# Side-chain swaps in a minibinder against a Sphingomonas protein

Target, a DUF3168 domain-containing protein from Sphingomonas: MIEAKLTSLLRTVCPSVFPVNAPQGVKAPFVIYSRVSTTRLRDFDGPTGNAMPTFRVDVYALDFDLARSLASSIRKKLDGYSDDTLDDCQLVNEQDLSDLTNNVALTRINLEFKVSHKE

Starting binder, 68 residues: SEEIEEMREKYIAWAEGNIEDFKEEFGDKEGTDRLRKILDELKNSDFKTEQELYKVMRKVLEILDAKN

This is the structural model for those sequences.
Amino acid sequence: MIEAKLTSLLRTVCPSVFPVNAPQGVKAPFVIYSRVSTTRLRDFDGPTGNAMPTFRVDVYALDFDLARSLASSIRKKLDGYSDDTLDDCQLVNEQDLSDLTNNVALTRINLEFKVSHKE
Amino acid sequence: SEEIEEMREKYIAWAEGNIEDFKEEFGDKEGTDRLRKILDELKNSDFKTEQELYKVMRKVLEILDAKN
């Protein structure tokens, strides 16, 4: 499963990795990933079984330098990554953000990866 | 505090849980050596505040990102 592989890779650089939303009470730093969209490939004979999901990977930390270090490590781990599960993983966007969520100001860095794989 | 020690234990368990991924990425010897260095930082650092923990984690990431 592509999501399981993505989780495994992200967990090599951060102890707290979650899909979609952080569980209640999770302390920074943490990483959230979610699928934003999926393009399924077709040819003249119909669907090829190949897909190109785009994933958002958000790094949250109270310390800006830690957030940037985490984002750098994630970029180095994922950009250009391939194995038997993933044909390709390409960084397509990186953006520094600040986020004020429920009384806590967190540094957020967003990375977007386009992933190619066979379904 | 109890909270800082809980975070230390969580981070140690996390690092130990990555040994097979470290070996796959860096090779058996180098992956094991990087884990040892990371564990040394987590176990021996006298961090008592979140700011000190953040500094330790940046050092851990430097160990992971180091060239062979």
């Amino acid at each position: 499963m592509i999501e399981a592989k993505l989780t495994s890779l992200l967990r090599t650089v951060c102890p707290s990795v979650f899909p979609v939303n952080a569980p209640q009470g999770v302390k920074a730093p943490f990483v959230i990933y979610s699928r934003v969209s999926t393009t399924r490939l077709r040819d003249f004979d119909g669907p090829t079984g190949n897909a190109m999901p785009t994933f958002r990977v958000d790094v949250y930390a109270l310390d800006f330098d830690l957030a940037r270090s985490l984002a750098s490590s994630i970029r180095k781990k994922l950009d250009g990554y391939s194995d038997d599960t993933l044909d390709d993983c390409q960084l397509v966007n990186e953006q520094d953000l600040s986020d004020l969520t429920n009384n806590v100001a967190l540094t957020r860095i967003n990375l977007e990866f386009k992933v190619s794989h066979k379904e | 505090s109890e909270e800082i020690e809980e975070m230390r234990e969580k981070y140690i368990a996390w690092a130990e849980g990555n040994i097979e991924d470290f070996k796959e990425e860096f090779g058996d010897k180098e992956g094991t050596d990087r884990l040892r260095k990371i564990l040394d930082e987590l176990k021996n650092s006298d961090f008592k505040t979140e700011q000190e923990l953040y500094k330790v984690m940046r050092k851990v990431l430097e160990i992971l990102d180091a060239k062979n």

The binder met the site with two helices. Helix 1 lay along target R11 through S16, with charged side chains reaching target K27 and K77. Helix 3 covered target L62, D63 and the helical stretch from D65 to S73.

All structures and binding outcomes here were computed, not measured. Each trial changed the reference, meaning the best binder up to that point.

## Trial 1: Y54T

Y54T gave a better predicted binder and became the reference. On helix 3, tyrosine had covered target L62, D63 and L66, whereas threonine touched only L66. Binder E50 gained contact with target K27 and the A28 backbone, and binder Q51 reached target L62, although binder R58 lost its salt bridge to target D65. Removing the ring may have let its neighbors settle closer.

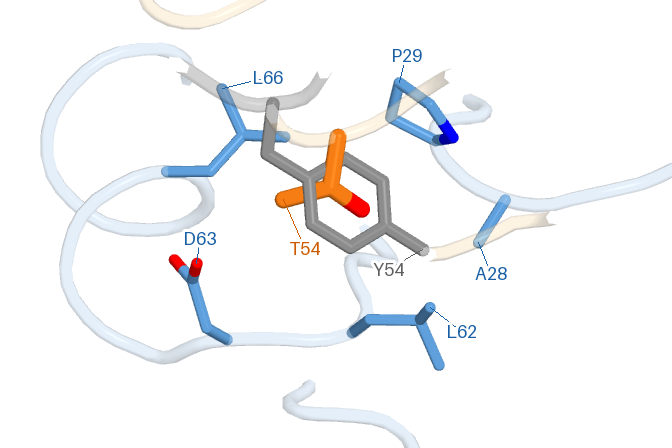
Y54T beside target L62, D63 and L66, with the old side chain gray, the new one orange and target residues blue. Only one of the repeated predictions is pictured each time, with dashes for its possible hydrogen bonds; some don't hold up in repeat predictions, and the text doesn't count them.

## Trial 2: W14Y and R58V

With W14Y and R58V, the design ranked far worse, and the model could not place it reliably. Binder W14 had rested against target V13, C14 and P15 and hydrogen-bonded to the R11 backbone. Binder R58 had paired with target D63. Tyrosine offers different hydrogen-bond geometry and valine has no charge, so either swap could have been responsible.

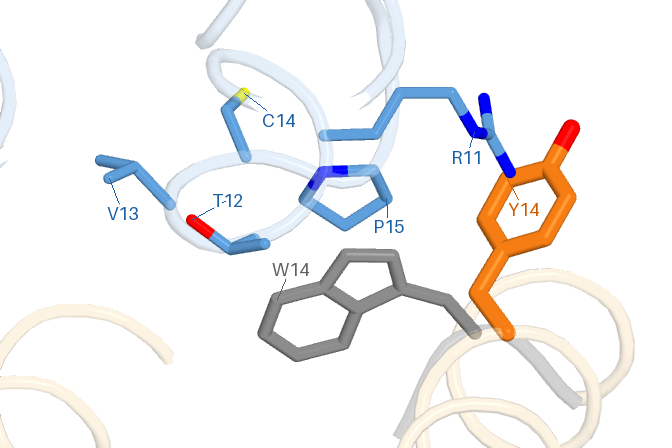
W14Y overlaid on the reference pose, beside target R11 through P15.

## Trial 3: N18Q and E50R

N18Q with E50R came out far behind in the prediction, leaving the binding position uncertain. Glutamine lengthened the binder side chain that had hydrogen-bonded to the target R11 backbone. Arginine reversed a charge next to target K27, plausibly causing repulsion. The two effects could not be separated.

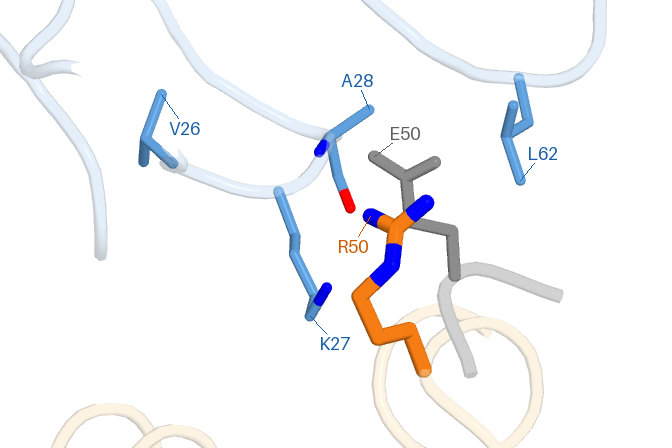
E50R overlaid on the reference pose, near target K27, A28 and L62.

## Trial 4: M7Q and R58K

M7Q and R58K made the design more likely to bind, by the model, and both were kept. Binder position 7 only grazed target K27 before and after. Lysine at 58 preserved the salt bridge to target D63 and the contact with L66, and both it and binder T54 now leaned against D63. A closer fit there may have helped, though neither swap was tested alone.

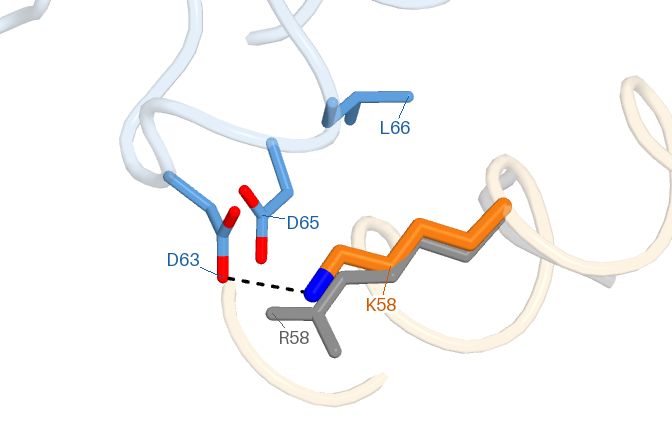
R58K beside target D63, D65 and L66.

## Trial 5: D21A and L64I

The design with D21A and L64I ranked better and became the reference. Alanine at 21 gave up most of aspartate's contact with target T12. Leucine at 64 had only brushed T12, while isoleucine sat against target V13, as binder L61 now did too. Better hydrophobic cover of V13 is one plausible reason, and shedding the charge at 21 is another.

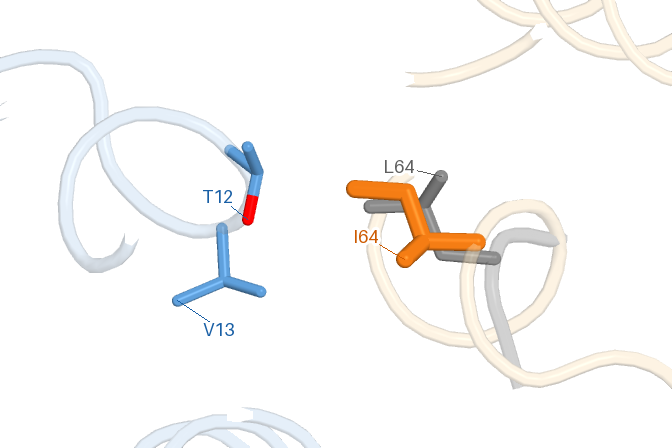
L64I beside target T12 and V13.

## Trial 6: W14A and E50W

W14A plus E50W produced a much poorer predicted binder with no dependable placement. Alanine removed the binder ring that had spanned target R11 to P15 and hydrogen-bonded to the R11 and C14 backbone. Tryptophan at 50 put bulk where glutamate had met target K27, A28 and L62. Either change could have disrupted the fit.

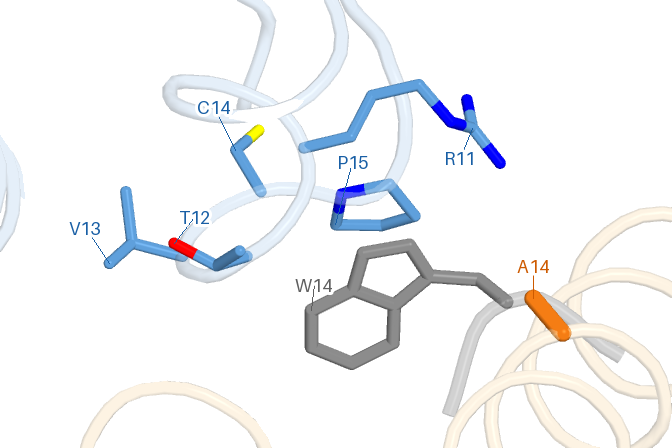
W14A overlaid on the reference pose, beside target R11 through P15.

## Trial 7: Q51Y and T54L

After Q51Y and T54L, the design ranked far worse and its position was unresolved. Binder Q51 had skimmed target L62, and binder T54 had touched target D63 and L66. Enlarging both may have crowded this patch, although the starting design had accommodated tyrosine at 54.

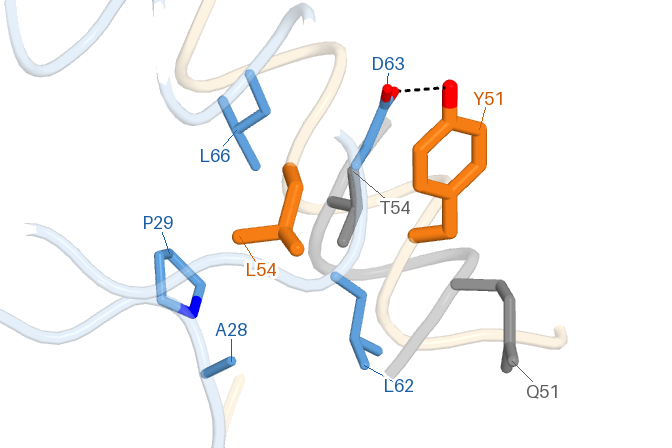
T54L and Q51Y near target L62, D63 and L66.

## Trial 8: K10Q and K58R

K10Q and K58R left the design far less likely to bind, by the model, which found no convincing arrangement. Binder K10 had hydrogen-bonded to target S16, and binder K58 had paired with target D63. Arginine had made that same salt bridge earlier, so suspicion fell more on K10Q, though this remained an inference.

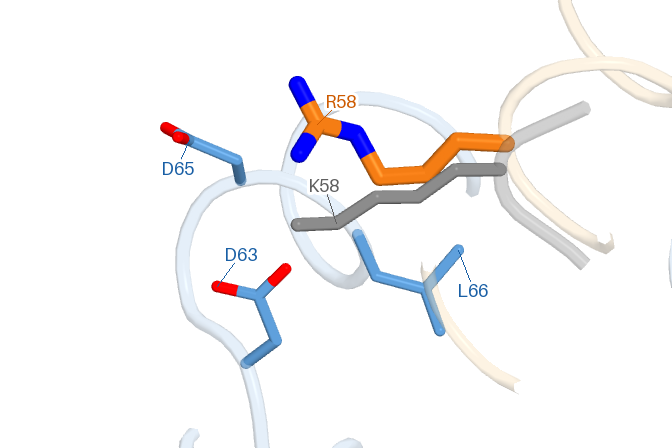
K58R beside target D63, D65 and L66.

## Trial 9: A21Y and E50I

The pair A21Y and E50I came out far behind in the prediction. Tyrosine at 21 gained contact with target T12 and a hydrogen bond to K77, but isoleucine at 50 lost glutamate's hold on target K27, A28 and L62. Binder K10, N18 and E25 also lost their polar links to target S16, R11 and K77, respectively. New salt bridges from helix 3 apparently did not compensate.

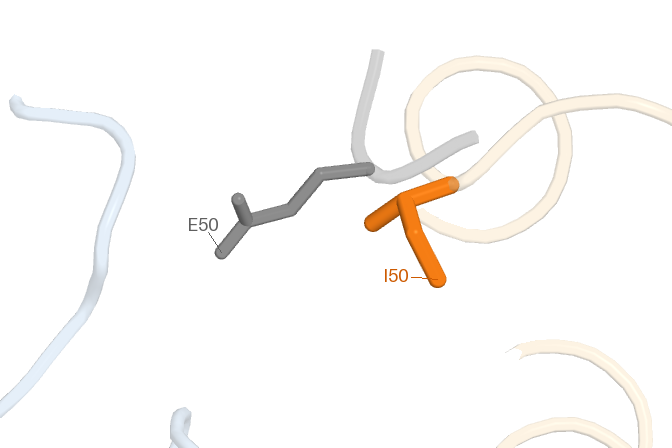
E50I with the old binder overlaid on the new pose, and no target residue close enough to draw.

## Trial 10: D46K and T54A

D46K with T54A yielded a better predicted binder, the new reference. Binder position 46, in a loop, made no lasting target contact with either charge. Alanine at 54 still touched target D63 and L66, so a methyl group sufficed there. Binder E50 lost its hydrogen bond to the target A28 backbone, and the contacts did not explain the gain.

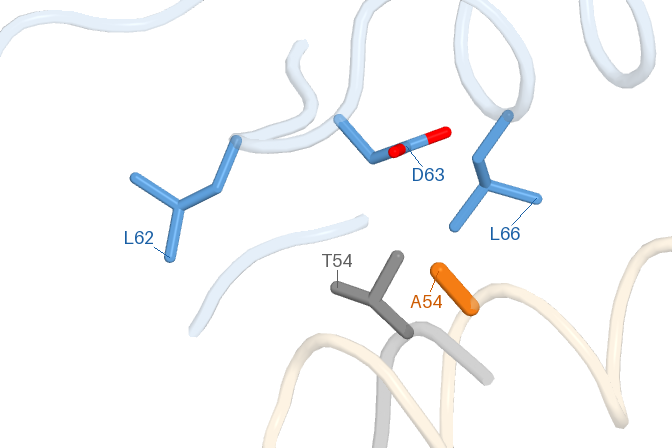
T54A beside target L62, D63 and L66.

## Trial 11: Y11D and A21E

Y11D together with A21E ranked far worse, and no trustworthy complex emerged. Binder Y11 had lain against target P15, and aspartate is a poor substitute for an aromatic ring beside proline. Glutamate also restored a negative charge near target T12, so the cause was not isolated.

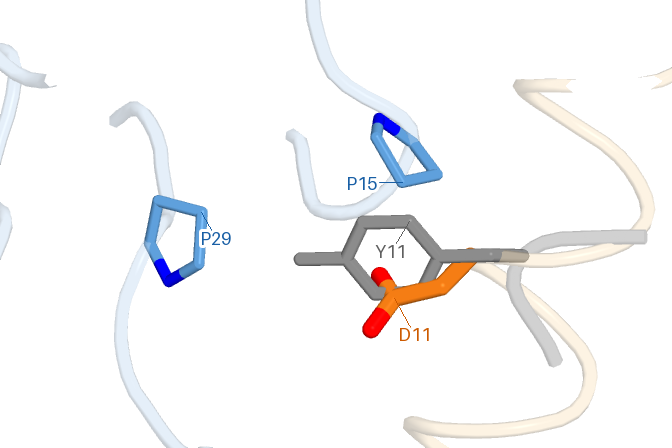
Y11D near target P15 and P29.

## Trial 12: W14Q and N18M

Combining W14Q and N18M made a far poorer predicted binder that the model could not position with confidence. Binder W14 and N18 had both hydrogen-bonded to the target R11 backbone. Glutamine can donate such a bond but lacks tryptophan's broad surface, while methionine's side chain cannot donate one. Either loss may have mattered.

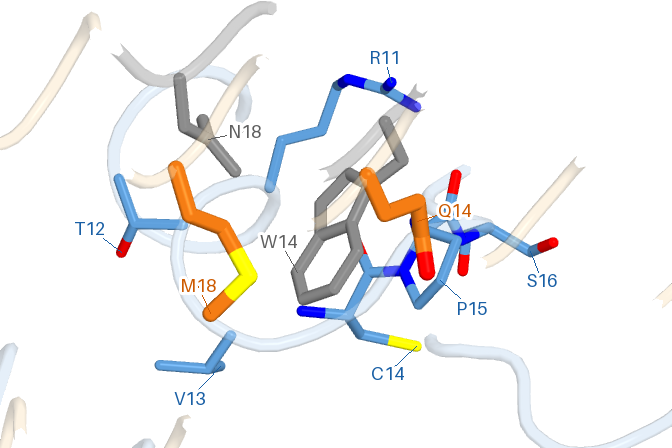
W14Q and N18M overlaid on the reference pose, along target R11 through S16.

## Trial 13: M57Y and L61N

M57Y and L61N put the design far behind in the prediction, with its placement in doubt. Binder M57 had touched target L66, and binder L61 had nestled among target V13, S69 and L70. A rigid ring or a polar amide could each have suited this largely hydrophobic patch poorly.

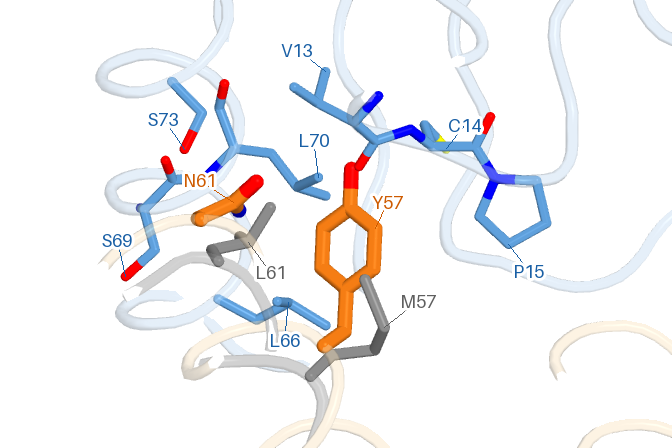
M57Y and L61N overlaid on the reference pose, near target V13, L66, S69 and L70.

## Trial 14: K10R and A21V

K10R with A21V was much less likely to bind, by the model. Arginine kept the hydrogen bond to target S16, but valine lost alanine's light contact with target T12. Binder W14 and N18 traded hydrogen bonds to the target C14 and R11 backbone for bonds to the T12 backbone, and binder E25 lost its salt bridge to target K77. This suggested that helix 1 had shifted.

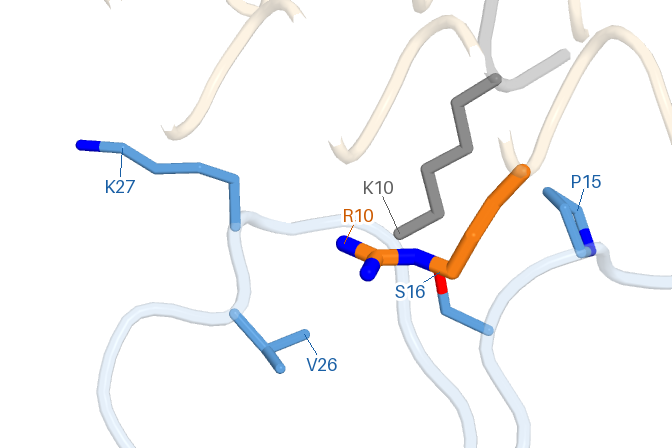
K10R near target P15, S16 and K27.

## Trial 15: Q7E and Y11L

The variant carrying Q7E and Y11L ranked worse. Glutamate at 7 lost glutamine's faint contact with target K27 and A28, forming no steady salt bridge to that lysine. Leucine at 11 still met target P15, perhaps less snugly than a flat ring.

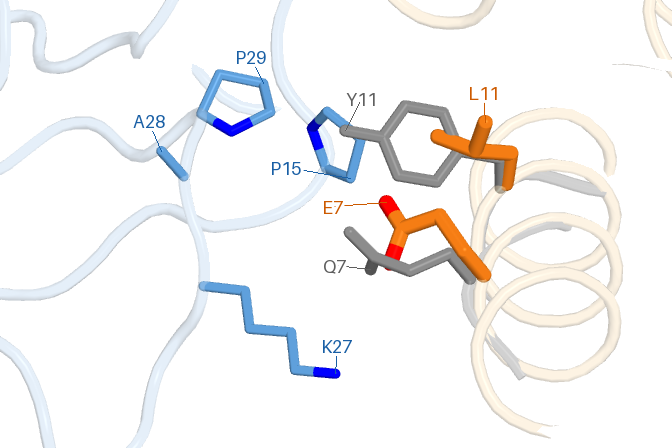
Y11L and Q7E near target P15, K27 and A28.

## Trial 16: Y11F

Y11F alone gave a far poorer predicted binder with no reliable placement. Only a hydroxyl was removed, yet binder Y11 had rested on target P15 without any hydrogen bond to the target. The contacts did not explain this result, especially since the leucine variant had stayed in place.

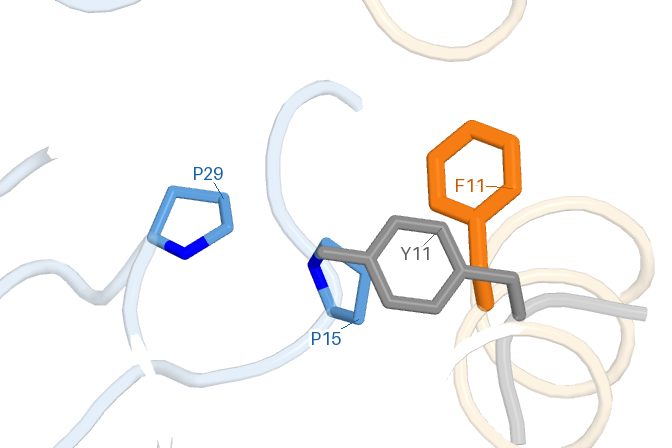
Y11F overlaid on the reference pose, near target P15 and P29.

## Trial 17: Y11N and K67Y

With Y11N and K67Y, the design came out far behind in the prediction, and its position was uncertain. Asparagine removed the binder ring beside target P15, while binder K67, in a loop, had made no stable target contact. Position 11 was the likelier cause, given Y11F.

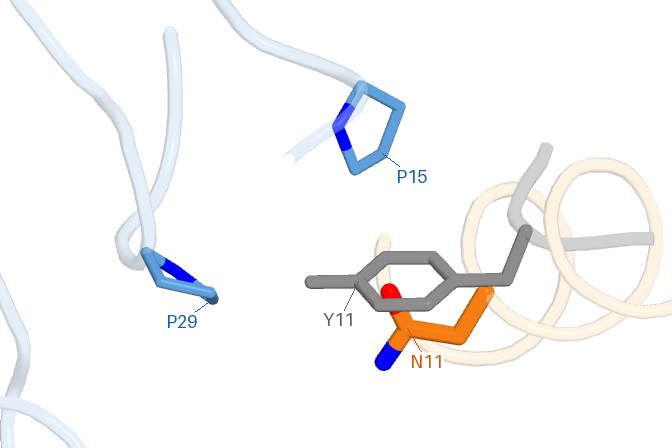
Y11N near target P15 and P29.

## The resulting design

The best design overall came from trial 10: SEEIEEQREKYIAWAEGNIEAFKEEFGDKEGTDRLRKILDELKNSKFKTEQELAKVMKKVLEIIDAKN

It carried M7Q, D21A, D46K, Y54A, R58K and L64I. It ranked far better than the start, and its predicted interface was confident.

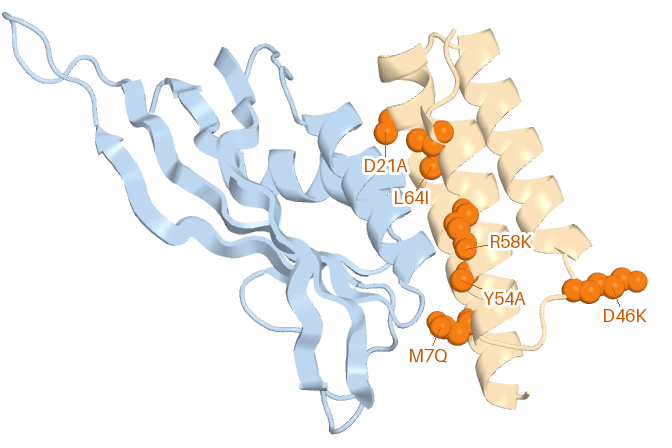
The final complex, with the target pale blue, the binder pale orange and side chains that differ from the start as orange spheres.

## What the target wants from a binder

On helix 1, the predictions favored Y11 and W14 against target P15, with W14 and N18 hydrogen-bonding to the target backbone around R11. Binder K10 reached target S16, while E3 and E25 paired with target K27 and K77.

On helix 3, they favored hydrophobic M57, L61 and I64 over target L66, L70 and V13, and a small residue at 54. Binder K58 supplied a positive charge for target D63, binder E50 touched target L62, and binder D65 hydrogen-bonded to target S73.

The predictions argued against replacing binder Y11, even with phenylalanine. Every variant that changed binder K10, W14, N18 or E50, or enlarged A21, also ranked far worse. Those swaps came in pairs, so the individual warnings are less certain.